Nanobody design against a YARHG domain-containing protein from Fibrobacter

Target sequence: MLEKLSTVELSYEDLKSYSKDEKRILRNAIFAKHGYIFKSEDLKNYFGQFAWYAPKYSDINDQLNPIEKRNVGVLKILEE

Starting nanobody, numbered sequentially along the chain: QVQLQESGGGLVAAGGSLRLSCAASGNTISFYLMGWYRQAPGKERELVASIASDGTTNYADSVKGRFTISRDNAKNTVYLAMASLKPEDTAVYYCAAGPILTALERRGLAGGFTYWGQGTQVTVSS

Co-folded model of the target and the binder:
């Protein structure tokens, strides 16, 4: 899943099947892959458990590829 | 990181009922696949029931129709309601949590649980 978030345009149908909190984790995993420093304690504690997460940057928007930008947008809309 | 604490175990007569609770701290259980495992003496630990963040449940064949897993995200607690208990249900019962990202990679498999409670003893007498 982590690789697909950066390499595959995920379909609305597939993403709709996830819960609101699953979508929030998937969207923020894209940010975590790029070393985003989370402000919320729940996301800090959640992503902090993974050895691959290395917080470095307060802003990672210029690091997102077009697929990642599209997937973030779709997940954000579907989380309502 | 998540810390898990079970309660509600004890001695119960065959045919009786018991409800186990698992209180979680450190993060919201809504980010985790939650489950109950049990281990009888001399046996391997086995999955009893699991509940995903979307509410989807799975049960071991040996407990279907008798046990019900549920979650209360507001209380950060998972429950196992056990009915029609049998002596073969005697075991130490463990609460377990697996991060959503790990669980989604391993959906439908017994892996992915990384946090465990201390266990609570359930003893069913005839």
């Amino acid at each position: 899943m982590l690789e697909k978030l950066s390499t595959v345009e995920l379909s609305y149908e597939d993403l709709k099947s996830y819960s609101k909190d699953e979508k929030r984790i998937l969207r923020n995993a894209i940010f975590a892959k790029h070393g985003y420093i989370f402000k919320s304690e729940d996301l800090k504690n959640y992503f902090g458990q993974f050895a691959w997460y290395a917080p470095k940057y307060s802003d990672i928007n210029d690091q997102l590829n077009p697929i990642e930008k599209r997937n973030v947008g779709v997940l954000k809309i579907l989380e309502e | 990181q998540v810390q898990l604490q079970e309660s509600g175990g004890g001695l119960v007569a065959a045919g009786g009922s018991l409800r186990l609770s698992c209180a979680a701290s450190g993060n919201t259980i809504s980010f985790y696949l939650m489950g109950w495992y049990r281990q009888a003496p001399g046996k391997e630990r086995e999955l009893v029931a699991s509940i995903a963040s979307d509410g989807t449940t799975n049960y071991a064949d040996s407990v279907k129709g008798r046990f019900t897993i549920s979650r209360d995200n507001a209380k950060n607690t998972v429950y196992l309601a056990m009915a029609s208990l049998k002596p073969e249900d005697t075991a130490v019962y463990y609460c377990a949590a697996g991060p959503i990202l790990t669980a989604l990679e391993r959906r439908g498999l017994a892996g992915g649980f990384t946090y465990w409670g201390q266990g609570t003893q359930v003893t069913v007498s005839s």

Every structure and binding outcome here comes from computational prediction, and none has been measured experimentally.

Round 1. Q: How do the nanobody swaps Y32I in CDR1 and Y115H in CDR3 compare with the starting design, the first template?
A: They are predicted to weaken binding greatly. Both original tyrosines hydrogen-bond to the target's Gln49, and Tyr32 also lies against target Tyr46. Isoleucine has no hydroxyl and histidine is shorter, which may undo those bonds, but the variant cannot be placed reliably. The template stays.

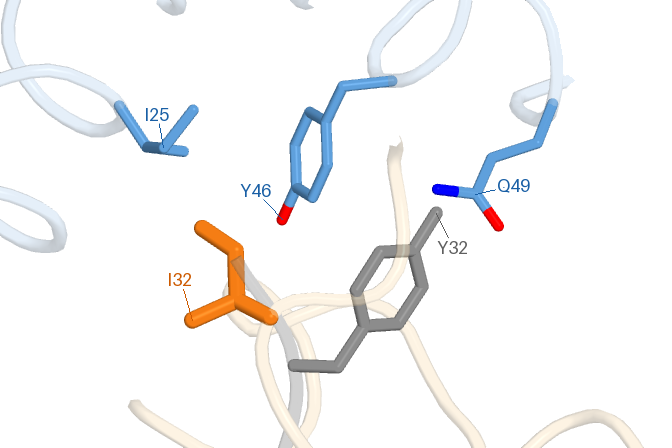
Y32I near target Ile25, Tyr46 and Gln49, with the old side chain gray, the new one orange and target residues blue. These views use one predicted model apiece and draw its polar contacts as dashes; the description keeps to bonds found in a majority of the models.

Round 2. Q: What happens with N27V, S30T, S53I and I100D?
A: The variant ranks far lower, with no dependable pose. In the template, Asn27, Ser30 and Ser53 all make hydrogen bonds, while Ile100 rests on the target's Glu22 and Ile25. Aspartate at 100 would put a negative charge beside an acid and a hydrophobic side chain, a plausible cost, though any of the swaps may contribute.

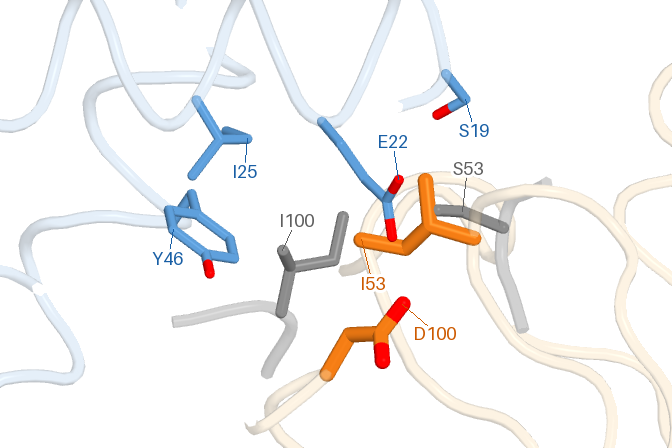
S53I and I100D overlaid on the template's pose, with target Ser19, Glu22, Ile25 and Tyr46.

Round 3. Q: How do S53I, I100V, L104N and R107K fare?
A: They are computed to be highly unfavorable, and the binding geometry becomes uncertain. Isoleucine cannot reproduce Ser53's hydrogen bonds to target Ser19 and Glu22. Valine offers less bulk at 100, and asparagine replaces the nonpolar Leu104 that leans on target Tyr18. Arg107 only grazes the target, so its swap seems a less likely cause.

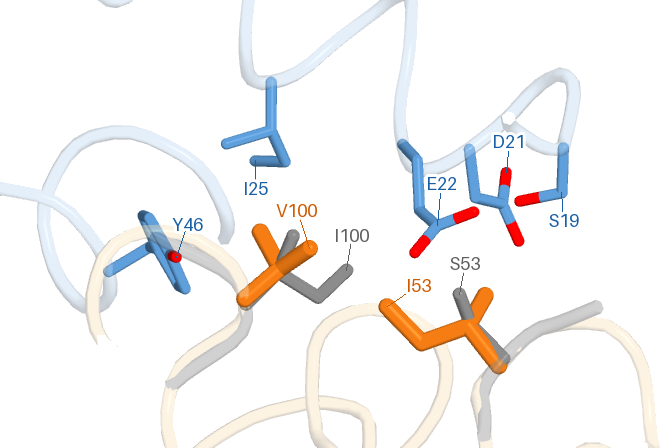
I100V and S53I beside target Ser19, Asp21, Glu22, Ile25 and Tyr46.

Round 4. Q: What does F31M do together with S53K?
A: The pair is predicted to be strongly deleterious. The template's Phe31 nestles among target Asp21, Ile25, Asp42, Leu43 and Tyr46, and flexible methionine may fill that space less well than a flat ring. Lysine at 53 could in principle pair with target Glu22, but no trustworthy pose emerges to show it.

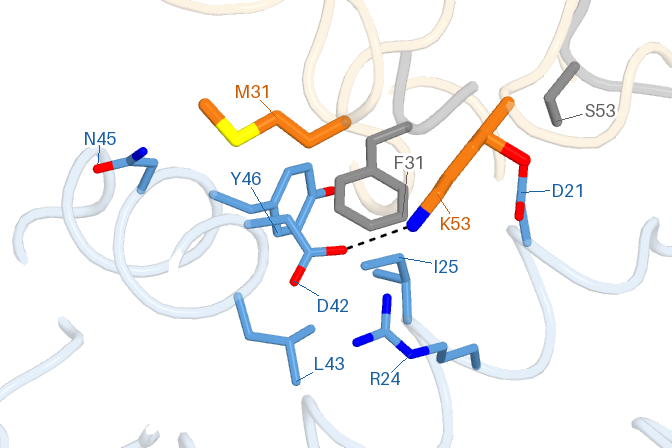
F31M and S53K with target Asp21, Arg24, Ile25, Asp42, Leu43, Asn45 and Tyr46.

Round 5. Q: Where does a variant with S30Y, Y32G, D54H and R107H rank?
A: It ranks lower, and its placement is unresolved. D54H removes a negative charge near the target's Glu22, which might help. However, glycine at 32 gives up the ring that meets target Tyr46, and tyrosine is bulky for the spot where Ser30 bonds to target Asp21.

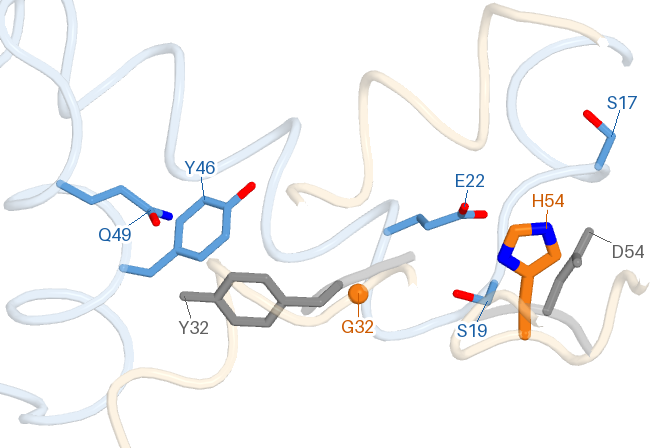
D54H and Y32G overlaid on the template's pose, with target Ser17, Ser19, Glu22, Tyr46 and Gln49.

Round 6. Q: What is the effect of Y32K with S53G?
A: Predicted binding weakens sharply, leaving no reliable model of the complex. Lysine lacks the aromatic face that Tyr32 presents to target Tyr46, and glycine lacks the hydroxyl that Ser53 offers target Ser19 and Glu22. Either loss could matter.

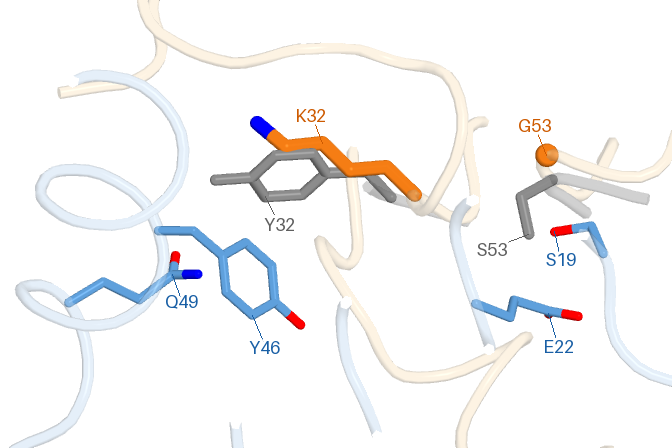
S53G and Y32K overlaid on the template's pose, with target Ser19, Glu22, Tyr46 and Gln49.

Round 7. Q: How does CDR1 respond to S30G and Y32I?
A: The design ranks far lower and has no settled pose. These swaps remove the side chains that hydrogen-bond to the target's Asp21 and Gln49. Y32I is shared with round 1, which casts suspicion on it, although it never appears alone.

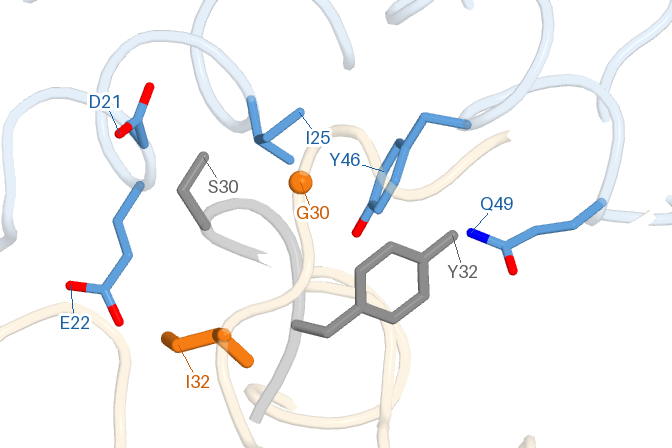
Y32I and S30G overlaid on the template's pose, with target Asp21, Glu22, Ile25, Tyr46 and Gln49.

Round 8. Q: What comes of D54S in CDR2 and L109P in CDR3?
A: They are predicted to strengthen binding, and both enter the template. Asp54 presses on target Ser19 with its charge close to target Glu22, whereas neutral Ser54 only brushes them. Relief of that repulsion is a likely explanation. Position 109 makes no lasting contact before or after, but proline could help by stiffening the loop, so the credit cannot be divided.

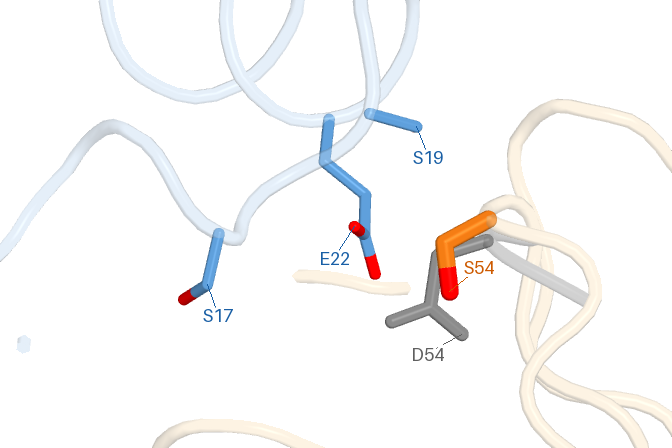
D54S beside target Ser17, Ser19 and Glu22.

Round 9. Q: What do F31L and Y115F do to this template?
A: They are computed to be very unfavorable. Leu31 keeps the ring's contacts with target Ile25 and Tyr46 but loses those with Asp21 and Asp42, and the nanobody's Ser30 stops packing against target Asp21. Phe115 still touches target Gln49 but has no hydroxyl to bond with it. Hydrophobic character alone seems insufficient to replace this pair.

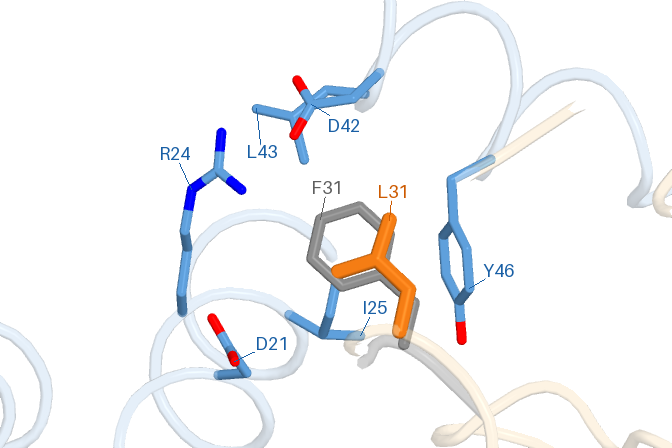
F31L among target Asp21, Arg24, Ile25, Asp42, Leu43 and Tyr46.

Round 10. Q: How do S53Q and P99N turn out?
A: They rank far below the template, with no convincing pose. Pro99 sits against the target's Tyr46, Gln49 and Phe50, and asparagine is more polar and flexible on this largely aromatic patch. Glutamine may also be too long to mimic Ser53's bond to target Ser19.

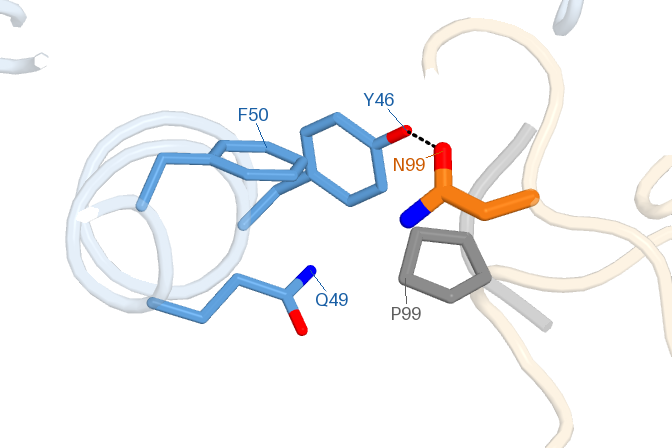
P99N beside target Tyr46, Gln49 and Phe50.

Round 11. Q: What follows from P99A and E105G?
A: They are predicted to be deleterious. Ala99 still meets target Tyr46 and Phe50, but both it and the nanobody's Tyr32 lose their packing against target Gln49. Gly105 gives up a faint touch on target Met1 and Leu2. A new hydrogen bond from the nanobody's Asn27 to target Asn45 does not compensate, which suggests that proline's fuller, rigid ring is useful.

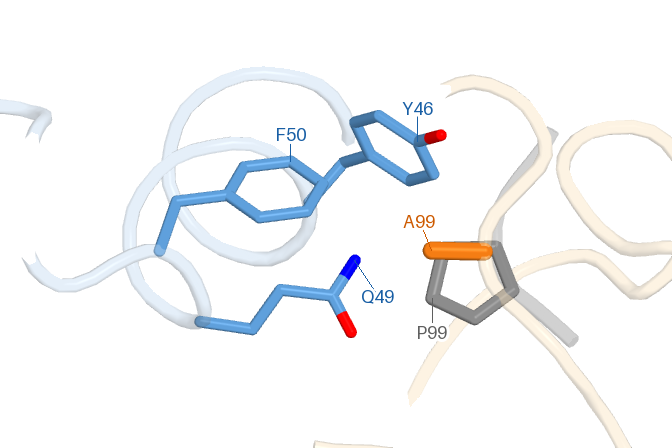
P99A with target Tyr46, Gln49 and Phe50.

Round 12. Q: What about Y32V, L101Y, L104D and Y115N?
A: The set is predicted to weaken binding severely, and its pose is uncertain. Leu101 tucks among target Ile25, Ala29, Tyr46, Phe47 and Phe50, where tyrosine may be too large. Asp104 would bring charge to target Tyr18 and Leu26, and both tyrosines that bond to target Gln49 are gone.

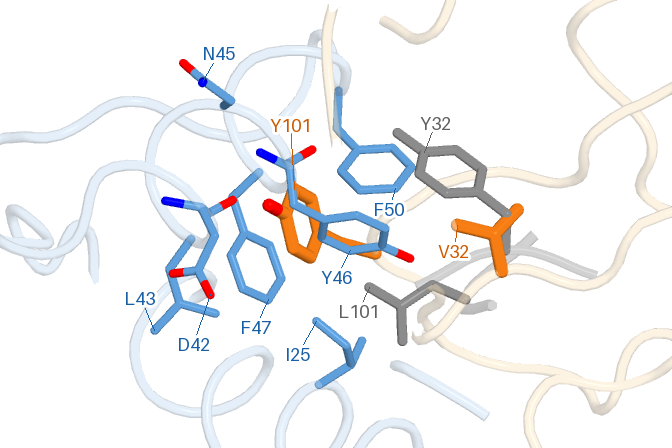
L101Y and Y32V overlaid on the template's pose, with target Ile25, Asp42, Leu43, Asn45, Tyr46, Phe47 and Phe50.

Round 13. Q: How does the nanobody fare with S30Y, F31K, Y32H and E105M?
A: It ranks much lower and cannot be positioned with confidence. The CDR1 swaps replace neighbors that together span the target's Asp21, Ile25, Tyr46 and Gln49. Lysine at 31 might seem suited to target Asp21 and Asp42, but it would sacrifice the ring's packing on target Ile25 and Tyr46.

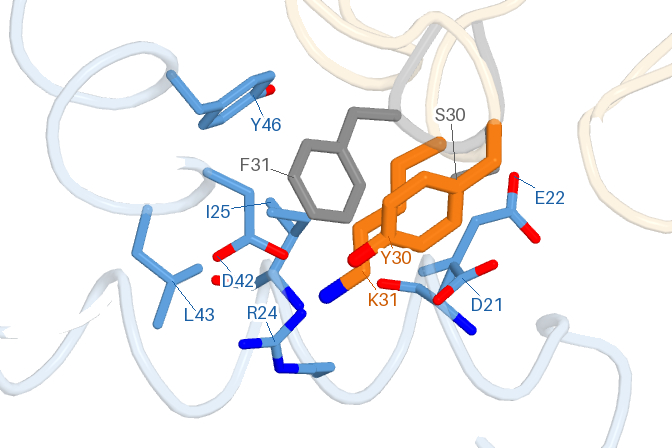
F31K and S30Y overlaid on the template's pose, with target Asp21, Glu22, Arg24, Ile25, Asp42, Leu43 and Tyr46.

Round 14. Q: What is the result of N27V with L104T?
A: The computed effect is strongly unfavorable, without a reliable pose. Valine cannot make Asn27's hydrogen bond to the backbone of target Asp42, though that bond's worth is unclear. Threonine is shorter and more polar than Leu104 and may cover target Tyr18 and Leu26 poorly.

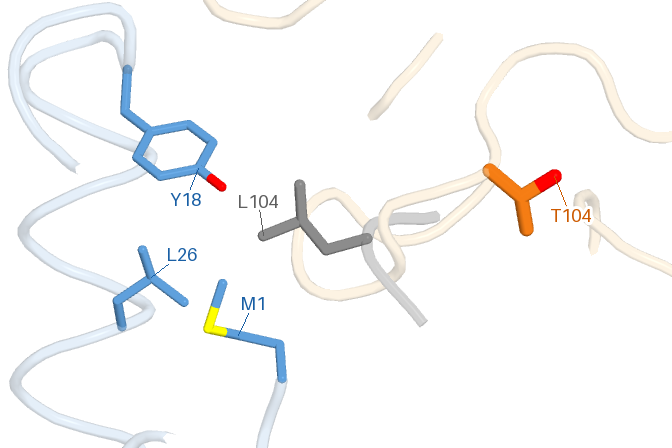
L104T overlaid on the template's pose, with target Met1, Tyr18 and Leu26.

Round 15. Q: How do S30P, F31S, S53N and I100L compare with the template?
A: They are predicted to be highly deleterious, and no clear pose is found. Proline removes Ser30's hydroxyl from target Asp21, and serine leaves most of Phe31's space empty. Amid those losses, the milder swaps at 53 and 100 cannot be judged.

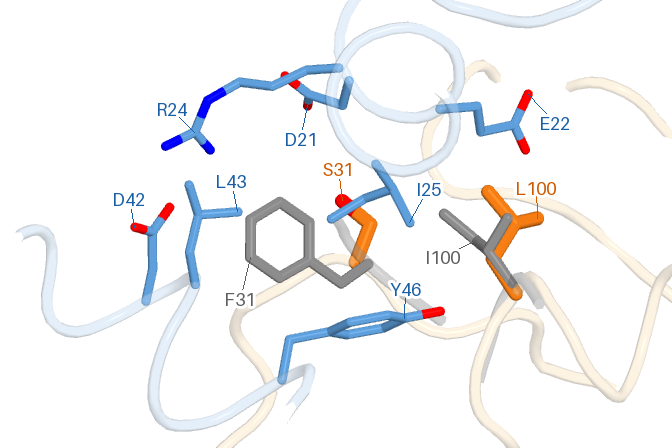
F31S and I100L with target Asp21, Glu22, Arg24, Ile25, Asp42, Leu43 and Tyr46.

Round 16. Q: What do the CDR3 swaps I100F and G108L bring?
A: The variant ranks higher and becomes the template. Phe100 keeps isoleucine's packing on target Glu22 and Ile25 and the backbone hydrogen bond to target Tyr46, while also reaching target Tyr18 and Leu26. That wider nonpolar coverage probably outweighs Leu101's lost contact with target Ala29. Leu108 stays clear of the target, though it could affect loop shape.

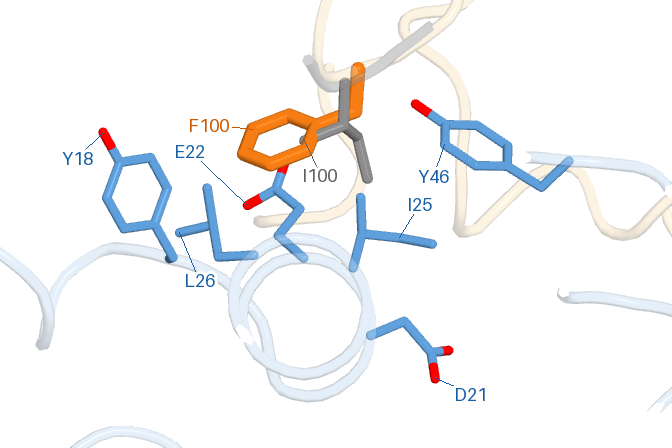
I100F among target Tyr18, Asp21, Glu22, Ile25, Leu26 and Tyr46.

Round 17. Q: What is the effect of T102L and G111E?
A: They are predicted to be about neutral, so neither is kept here. Leu102 packs against the target's Phe50, which threonine only skims, and position 111 still makes no stable contact. Meanwhile, the nanobody's Glu105 loses a hydrogen bond to the backbone of target Leu2, so gain and loss may cancel.

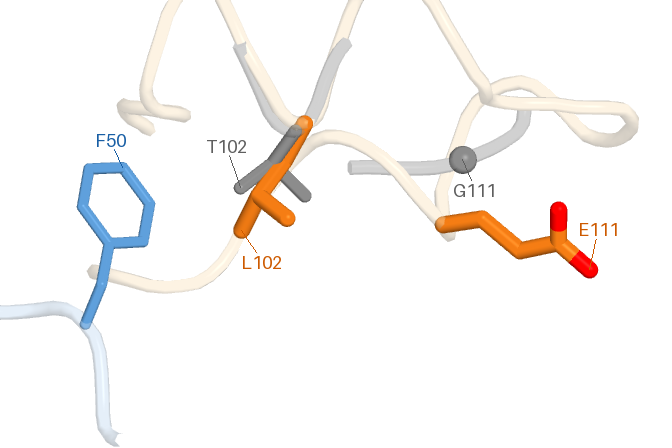
Close-up for T102L and G111E, with target Phe50.

Round 18. Q: What happens with N27G, G98L, T102L and E105S?
A: They are predicted to strengthen binding, and all are kept. Leu102 again lies on target Phe50, while position 98 makes no persistent contact. Gly27 gives up the bond and packing with target Asp42, and Ser105 gives up bonds to the backbone of target Met1 and Leu2, so those interactions appear dispensable. The contacts do not fully explain the gain, since T102L brought no net benefit in round 17.

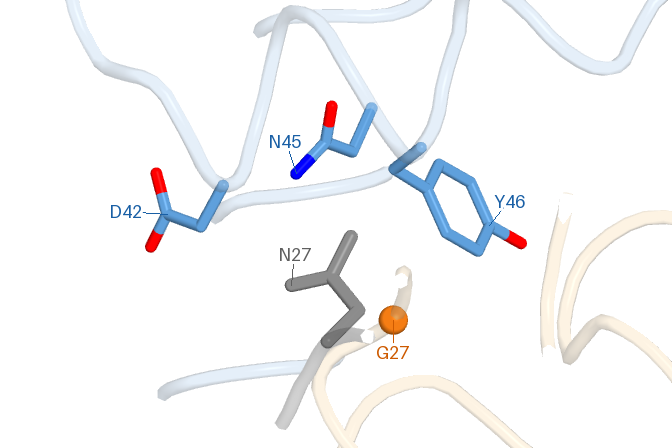
N27G near target Asp42, Asn45 and Tyr46.

This design is the best overall, ranking far above the start with a confidently predicted interface. It carries N27G, D54S, G98L, I100F, T102L, E105S, G108L and L109P.

Final nanobody: QVQLQESGGGLVAAGGSLRLSCAASGGTISFYLMGWYRQAPGKERELVASIASSGTTNYADSVKGRFTISRDNAKNTVYLAMASLKPEDTAVYYCAALPFLLALSRRLPAGGFTYWGQGTQVTVSS

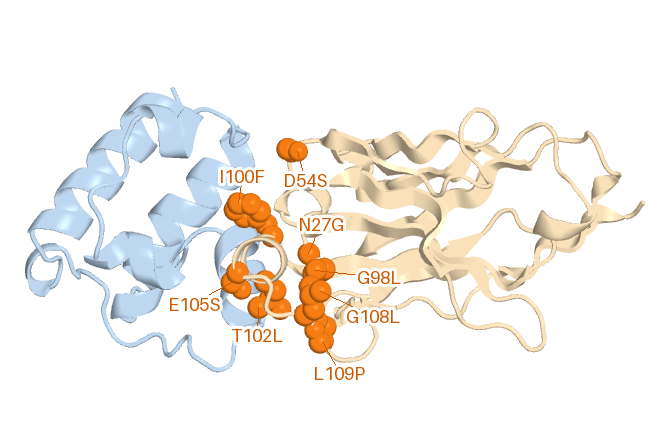
The final complex, with the target pale blue, the nanobody pale orange and side chains that differ from the start as orange spheres.

What does this target want from a binder? The predictions favor nonpolar coverage of the helical surface around its Ile25 and Tyr46, extending to its Tyr18 and Phe50. The nanobody supplies aromatic rings at 31 and 100, proline at 99 and leucines at 101, 102 and 104, with backbone hydrogen bonds from 100 and 101 to target Tyr46.

Around that core, the predictions favor hydroxyl-bearing side chains: Tyr32 and Tyr115 for target Gln49, Ser30 for target Asp21, and Ser53 for target Glu22. A small neutral residue suits position 54, whose backbone also bonds to target Glu22 in the final model.

They argue against placing acids near the target's Glu22, shrinking the core side chains or making them polar, and replacing the two tyrosines. Because every round combines swaps, these preferences are inferences, and the value of any single swap remains uncertain.